A tryptophan, with a tyrosine and several phenylalanines nearby, marks this largely helical site on the target, Peptidase M15A C-terminal domain-containing protein. The binder is a 94-residue miniprotein that meets it mainly through two helices. All structures and binding effects here are model predictions, not experimental results.

Target: MLEFKPGVSVDGIKKEIITIICFLGYVFESMGKPLVITSCTDGKHMKGSKHYSGNAIDIRSRHLTKKEIDSLISRFKFWFDKDYDIVLEKDHIHVEYDPH

Starting binder: WKGLEKKHAKLFLLFIKNVKDVMYDYLVKGKNSKNPPKKIKDIFELIRLFAQVDTQTDKKEALKAYKKILKLFKEMNIDEEAIKIVEEIIKEIA

Computed backbone of the complex, before any changes:
Amino acid sequence: MLEFKPGVSVDGIKKEIITIICFLGYVFESMGKPLVITSCTDGKHMKGSKHYSGNAIDIRSRHLTKKEIDSLISRFKFWFDKDYDIVLEKDHIHVEYDPH
Amino acid sequence: WKGLEKKHAKLFLLFIKNVKDVMYDYLVKGKNSKNPPKKIKDIFELIRLFAQVDTQTDKKEALKAYKKILKLFKEMNIDEEAIKIVEEIIKEIA
Repeated sequence: MLEFKPGVSVDGIKKEIITIICFLGYVFESMGKPLVITSCTDGKHMKGSKHYSGNAIDIRSRHLTKKEIDSLISRFKFWFDKDYDIVLEKDHIHVEYDPH
Repeated sequence: WKGLEKKHAKLFLLFIKNVKDVMYDYLVKGKNSKNPPKKIKDIFELIRLFAQVDTQTDKKEALKAYKKILKLFKEMNIDEEAIKIVEEIIKEIA
């Protein structure tokens, strides 16, 4: 169901990200595939990264088909408003809470 | 039951709002535990049930899943607003 890559830290994670994790758990369960969190507050990111404030996570995408990725992004945008962002990156999907 | 996507989404997000603090404590303090507390097991079971509804094309199977969701909501003392929404969905499907 929910897995963490070794070394992932959730220290300082925000409650808005908890909602995202639960939603992703639901979506991945529907696809029959494991949700793997690959980064949260750990690791090195760009200055000002939402990861450092506990407002972002990266999740594994390499085990997903293109259709599954497109569906995930579409469902995320249907469920969450403009304060939440999801971005497909080279080796993962980045999800963040970024209120304006 | 096809016209229920918005109610289903609202129901799930309201459920998460009710259990968010419990999930936060588990993820921050207990995510490495091999035996999660019963309340966490029930939250994971609810997420599985919501996913079962999502993948069903069979009206009778969707109804069974919502009835299980309702039972767990009552056992966990989930907010009356969420209980009313799931009851409305059950009535509409039935």

Swaps always change the binder, and three-letter residue names refer to the target unless marked as the binder's. Each step starts from, and is compared with, the best design so far.

## Step 1

What happens on swapping alanine 9 to methionine, against Trp79, and isoleucine 47 to alanine, against Tyr26?

Prediction: The design is predicted to bind far worse, with no reliable pose. Crowding at position 9 or lost packing at 47 could be responsible.

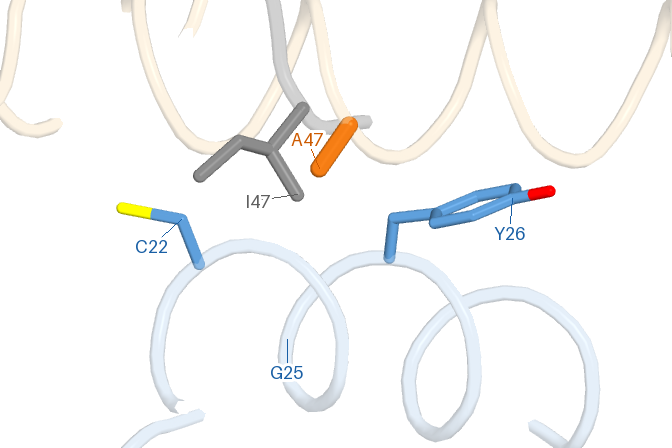
Isoleucine 47 to alanine near Cys22 and Tyr26, with the old side chain gray, the new orange and target residues blue. Dashes in these pictures mark polar contacts in a single prediction; the text counts only contacts that most of the models share.

## Step 2

Lysine 20 lies against Lys15 and Ile18, and leucine 27 against Phe4 and Ile21. What of lysine 20 to glutamate with leucine 27 to isoleucine?

Prediction: The pair is predicted to boost binding and is carried forward. Isoleucine packs against Ile18 and Ile21. Glutamate only grazes the target, but may relieve repulsion from Lys15.

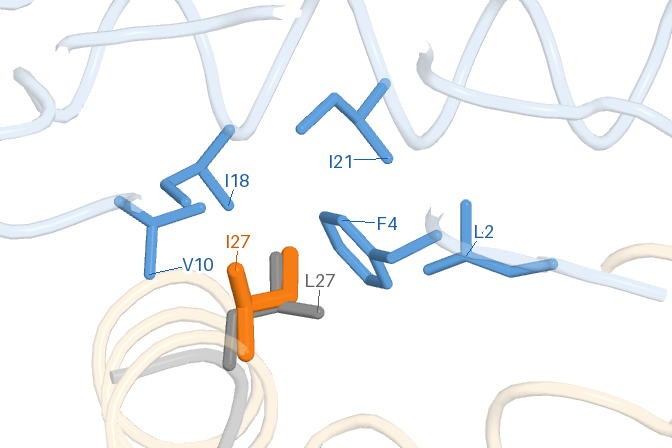
Leucine 27 to isoleucine near Phe4, Ile18 and Ile21.

## Step 3

What about alanine 9 to tyrosine, at Trp79, with tyrosine 24 to phenylalanine, at Ile13 and Ile18?

Prediction: This version is predicted to bind worse. Phenylalanine keeps both contacts, while the new tyrosine meets Phe78 instead of Trp79, perhaps fitting poorly in alanine's place.

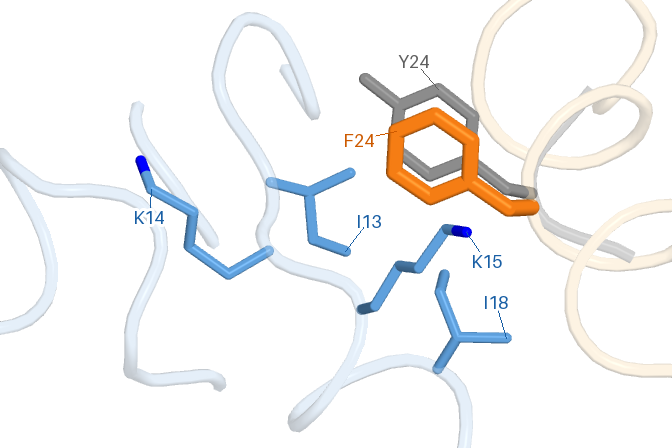
Tyrosine 24 to phenylalanine near Ile13 and Ile18.

## Step 4

Histidine 8 hydrogen-bonds to Tyr26 and touches Trp79, while valine 28 skims Val10 and Ile13. How do histidine 8 to asparagine and valine 28 to isoleucine fare?

Prediction: They are predicted to diminish binding. Isoleucine packs more closely, but asparagine makes no lasting contact and the binder's Asp54 loses its hydrogen bond to Ser30. Those losses may outweigh the gain.

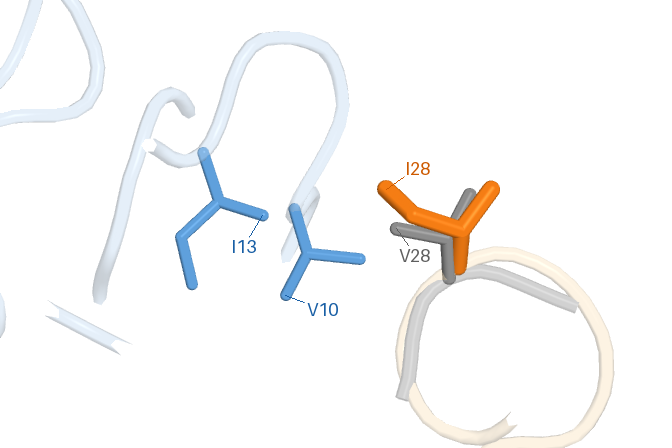
Valine 28 to isoleucine near Val10 and Ile13.

## Step 5

Does lysine 6 to leucine matter, where the lysine just brushes Phe78?

Prediction: Binding is predicted to stay about the same, and the swap is not kept. Leucine's contact is equally faint.

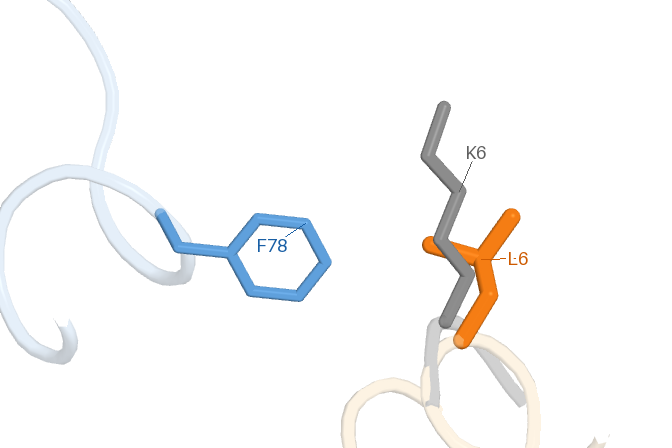
Lysine 6 to leucine near Phe78.

## Step 6

On the second helix, what follows from phenylalanine 50 to methionine, against Tyr26, and threonine 55 to histidine, against Ser30?

Prediction: The design is predicted to bind worse. Both contacts survive, but the binder's Asp54 stops hydrogen-bonding to Ser30. Flexible methionine may also support Tyr26 less well than a ring.

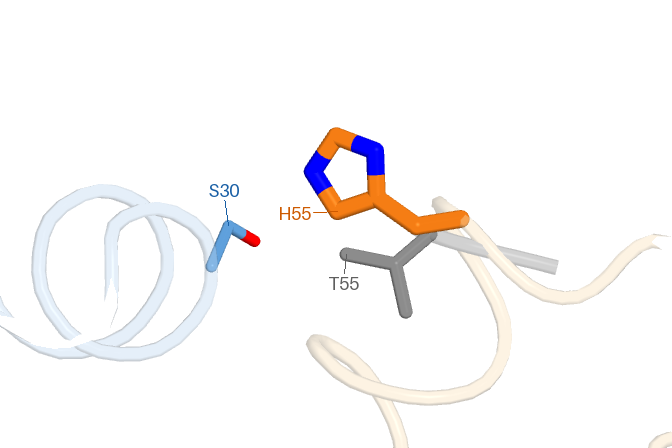
Threonine 55 to histidine beside Ser30.

## Step 7

Alanine 9 rests on Trp79, and isoleucine 27 on Ile18 and Ile21. What about alanine 9 to glycine with isoleucine 27 to valine?

Prediction: Together they are predicted to diminish binding. Glycine hardly reaches Trp79 and may loosen the helix, while valine trades Ile21 for Phe4 and Val10.

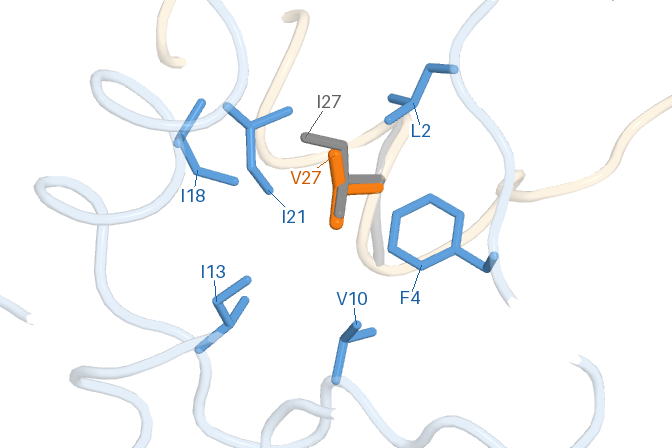
Isoleucine 27 to valine near Phe4, Val10, Ile18 and Ile21.

## Step 8

What comes of isoleucine 27 to arginine (at Ile18 and Ile21), phenylalanine 44 to glutamine (at Met1), phenylalanine 50 to leucine (at Tyr26) and alanine 51 to leucine (at Tyr26, Glu29 and Ser30)?

Prediction: This variant is predicted to bind far worse and finds no dependable pose. A charge among hydrophobic residues and two lost rings are plausible causes.

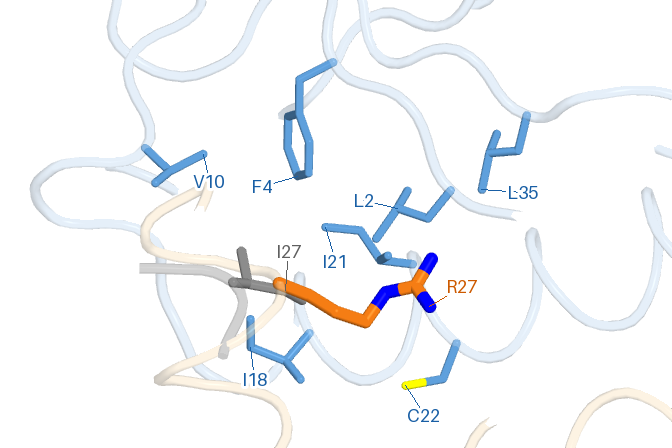
Isoleucine 27 to arginine, overlaid on the earlier pose, near Ile18 and Ile21.

## Step 9

How does the binder take lysine 6 to leucine (grazing Phe78), histidine 8 to proline (at Tyr26 and Trp79), alanine 9 to glutamate (at Trp79) and isoleucine 85 to glycine (away from the interface)?

Prediction: Little change in binding is predicted, and none is kept. Glutamate forms a salt bridge with Arg75 and a hydrogen bond to Trp79, and leucine packs against Phe78 and Trp79. Proline loses histidine's contacts, possibly cancelling these gains.

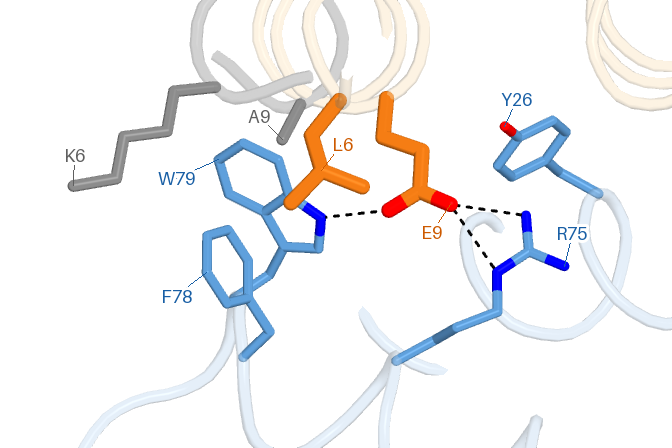
Alanine 9 to glutamate and lysine 6 to leucine near Arg75, Phe78 and Trp79.

## Step 10

What does alanine 9 to aspartate do alone, where alanine touches Trp79?

Prediction: The design is predicted to bind better and becomes the best design so far. Aspartate hydrogen-bonds to Tyr26 and Trp79 and pairs with Arg75, while the binder's His8 gives up its hydrogen bond to Tyr26. The short acid apparently suits three polar partners at once.

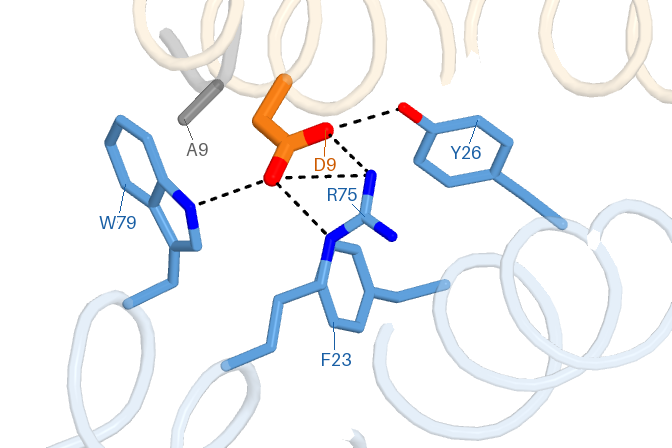
Alanine 9 to aspartate among Tyr26, Arg75 and Trp79.

## Step 11

What about aspartate 9 to tyrosine (at Tyr26, Arg75 and Trp79), tyrosine 24 to alanine (at Ile13, Lys15 and Ile18), isoleucine 27 to valine (at Leu2, Ile18 and Ile21) and arginine 48 to asparagine (at Glu29)?

Prediction: The set is predicted to diminish binding sharply. Position 9 loses its polar bonds, alanine keeps only Ile18, valine leaves Ile21 and asparagine scarcely reaches Glu29. Any of these could contribute.

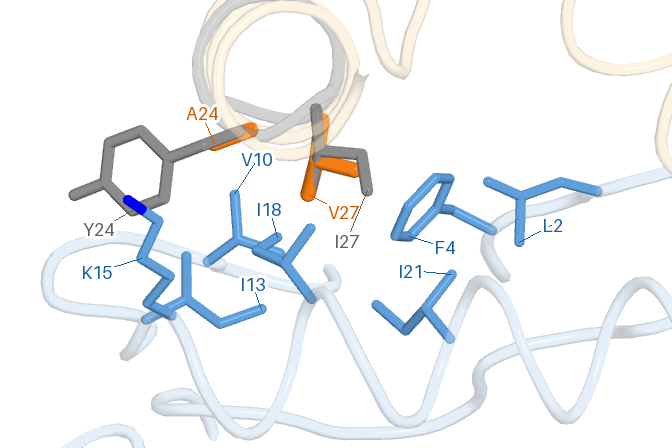
Isoleucine 27 to valine and tyrosine 24 to alanine near Ile13, Ile18 and Ile21.

## Step 12

With lysine 6 now resting on Phe78 and Trp79, what does lysine 6 to leucine do?

Prediction: The design is predicted to bind about as before, so lysine stays. Leucine touches the same rings, and lysine's hydrocarbon stem may serve equally well.

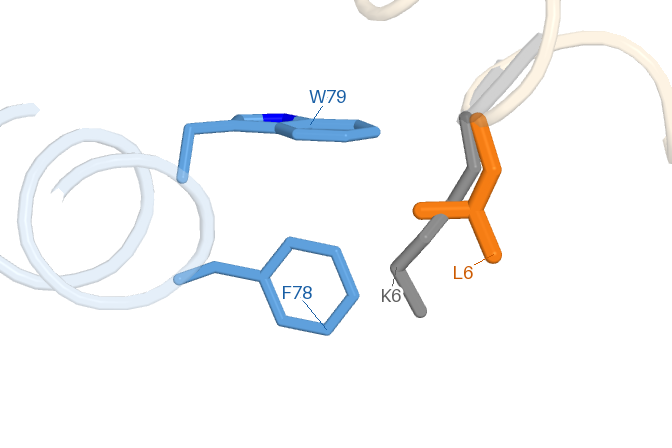
Lysine 6 to leucine beside Phe78 and Trp79.

## Step 13

And phenylalanine 50 to leucine by itself, against Tyr26?

Prediction: This one swap is predicted to diminish binding greatly. Leucine still touches Tyr26, but the binder's Asp9 no longer hydrogen-bonds to it. The phenylalanine ring may hold Tyr26 in place for that bond.

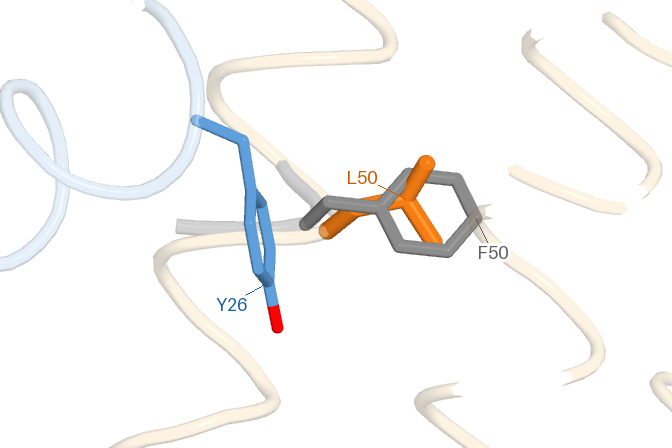
Phenylalanine 50 to leucine against Tyr26.

## Step 14

Aspartate 9 links Tyr26, Arg75 and Trp79, and isoleucine 16 covers Thr19 and Cys22. How do aspartate 9 to glutamate and isoleucine 16 to glutamate fare?

Prediction: The variant is predicted to bind much worse. Position 9 keeps only its packing on Trp79. Position 16 gains a hydrogen bond to Thr19, but partly burying its charge may be costly.

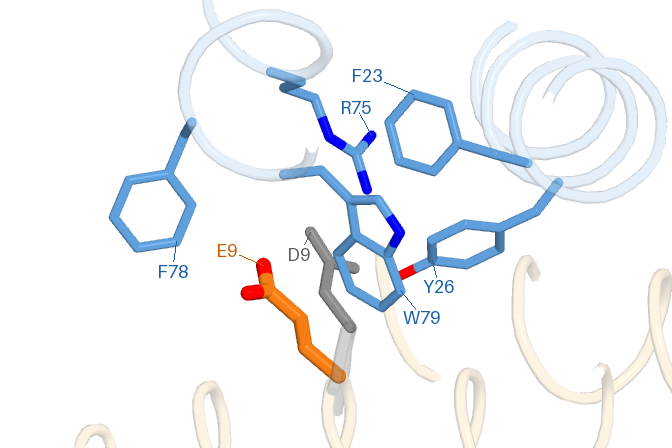
Aspartate 9 to glutamate near Tyr26, Arg75 and Trp79.

## Step 15

What follows from glutamate 20 to proline (hydrogen-bonded to Thr19), tyrosine 24 to arginine (at Ile13, Lys15 and Ile18), isoleucine 27 to valine (at Leu2, Ile18 and Ile21) and isoleucine 47 to tyrosine (at Tyr26)?

Prediction: These are predicted to diminish binding. The new tyrosine hydrogen-bonds to the Cys22 backbone, but the pose shifts, arginine keeps only Ile18, and the binder's Asp9 loses its bond to Tyr26. Proline may distort the first helix.

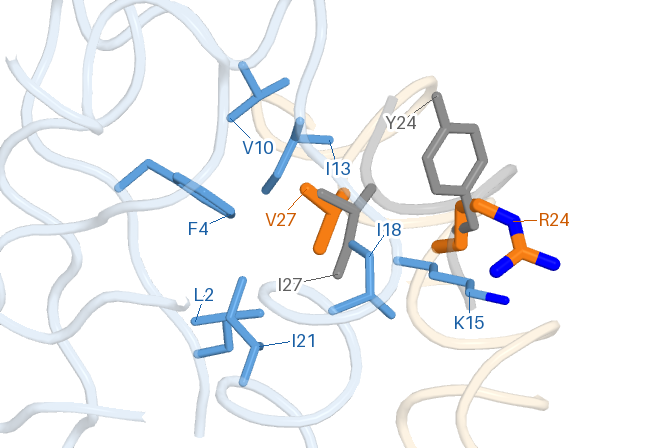
Isoleucine 27 to valine and tyrosine 24 to arginine near Ile13, Ile18 and Ile21.

## Step 16

What about tyrosine 24 to glutamine (at Ile13, Lys15 and Ile18), valine 28 to threonine (skimming Val10 and Ile13), lysine 31 to tyrosine (a loop residue at Phe4 and Val10) and threonine 55 to lysine (at Ser30)?

Prediction: Binding is predicted to hold roughly level, and the swaps are dropped. Glutamine preserves tyrosine's hydrogen bond to the Ile13 backbone, and lysine still meets Ser30. Position 31 loses its contacts, suggesting they matter little.

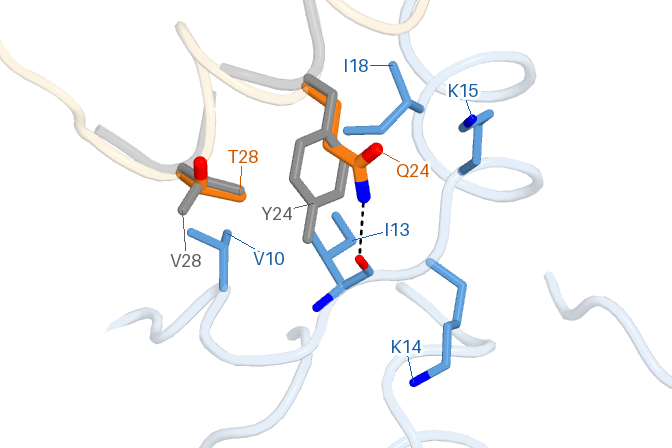
Tyrosine 24 to glutamine and valine 28 to threonine near Val10, Ile13 and Ile18.

## Step 17

What is the effect of aspartate 9 to proline, at Tyr26, Arg75 and Trp79, with threonine 55 to isoleucine, at Ser30?

Prediction: The design is predicted to bind far worse. Proline only packs on Trp79, and isoleucine hardly touches Ser30. The binder's Glu5 takes up Tyr26 and Arg75, apparently without making up the loss.

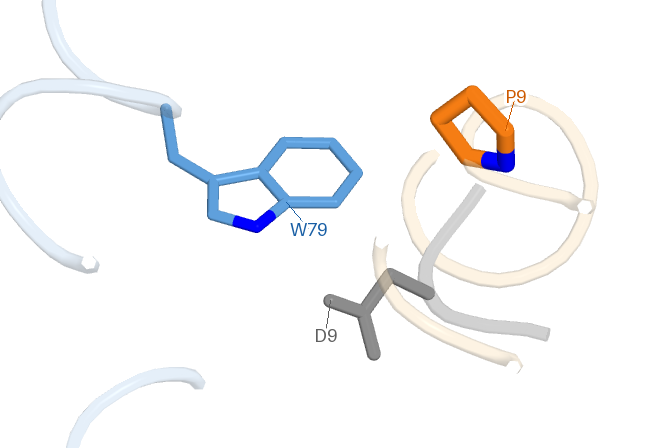
Aspartate 9 to proline near Trp79, with the old binder overlaid on the new pose.

## Step 18

What comes of histidine 8 to alanine (at Tyr26) and isoleucine 16 to valine (at Thr19 and Cys22), plus aspartate 58 to serine and isoleucine 85 to glycine (neither in steady contact)?

Prediction: The combination is predicted to boost binding and is kept. Valine retains both contacts, while alanine just grazes Tyr26. The binder's Asp9 gains Phe23, its Ile27 gains Phe4 and its Ile47 gains Glu29. Smaller side chains may allow a closer fit, though no single swap can be credited.

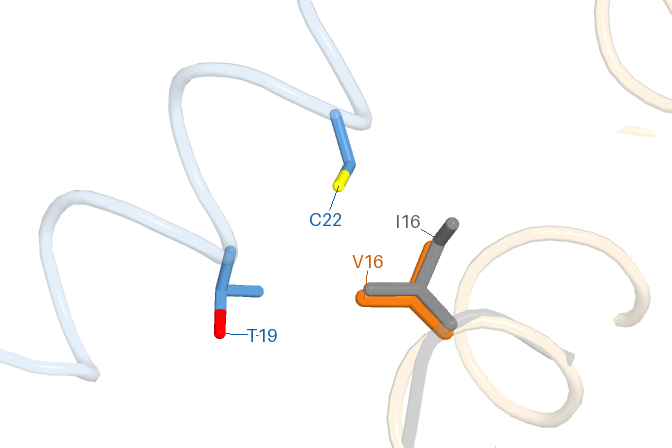
Isoleucine 16 to valine against Thr19 and Cys22.

## What the target wants

The best design overall combines steps 2, 10 and 18, and is predicted to bind far better than the start, in a confidently modelled pose.

Final binder: WKGLEKKADKLFLLFVKNVEDVMYDYIVKGKNSKNPPKKIKDIFELIRLFAQVDTQTSKKEALKAYKKILKLFKEMNIDEEAIKGVEEIIKEIA

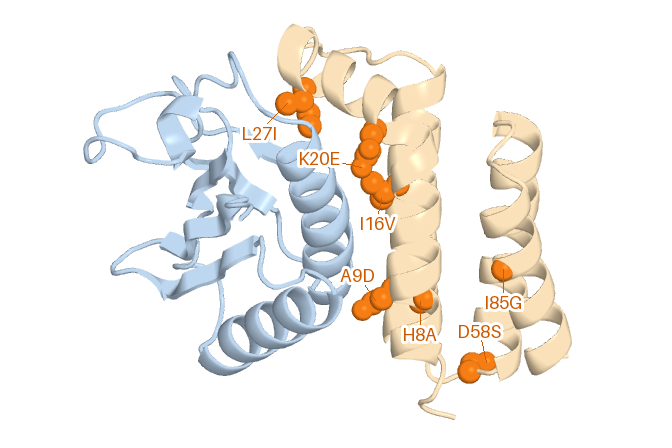
The final complex, with the target pale blue, the binder pale orange and changed side chains as orange spheres.

The predictions favor aspartate at binder position 9, linking Tyr26, Arg75 and Trp79, and phenylalanine at 50 against Tyr26. These are the clearest preferences, since single swaps isolate them. The binder's Phe12, Leu13, Met23 and Asp54, never varied, add hydrophobic packing and a second salt bridge to Arg75.

Evidence from combined swaps favors an acid at 20, near Thr19 and Lys15, and branched hydrophobic residues elsewhere: valine at 16, and isoleucine at 27 and 47. Position 24 seems to suit a side chain that can hydrogen-bond to the Ile13 backbone, while 6 and 31 look tolerant.

The predictions argue against giving up the ring at 50 and, less directly, against bulky residues at 9, charges at 16 or 27, and proline at 9 or 20.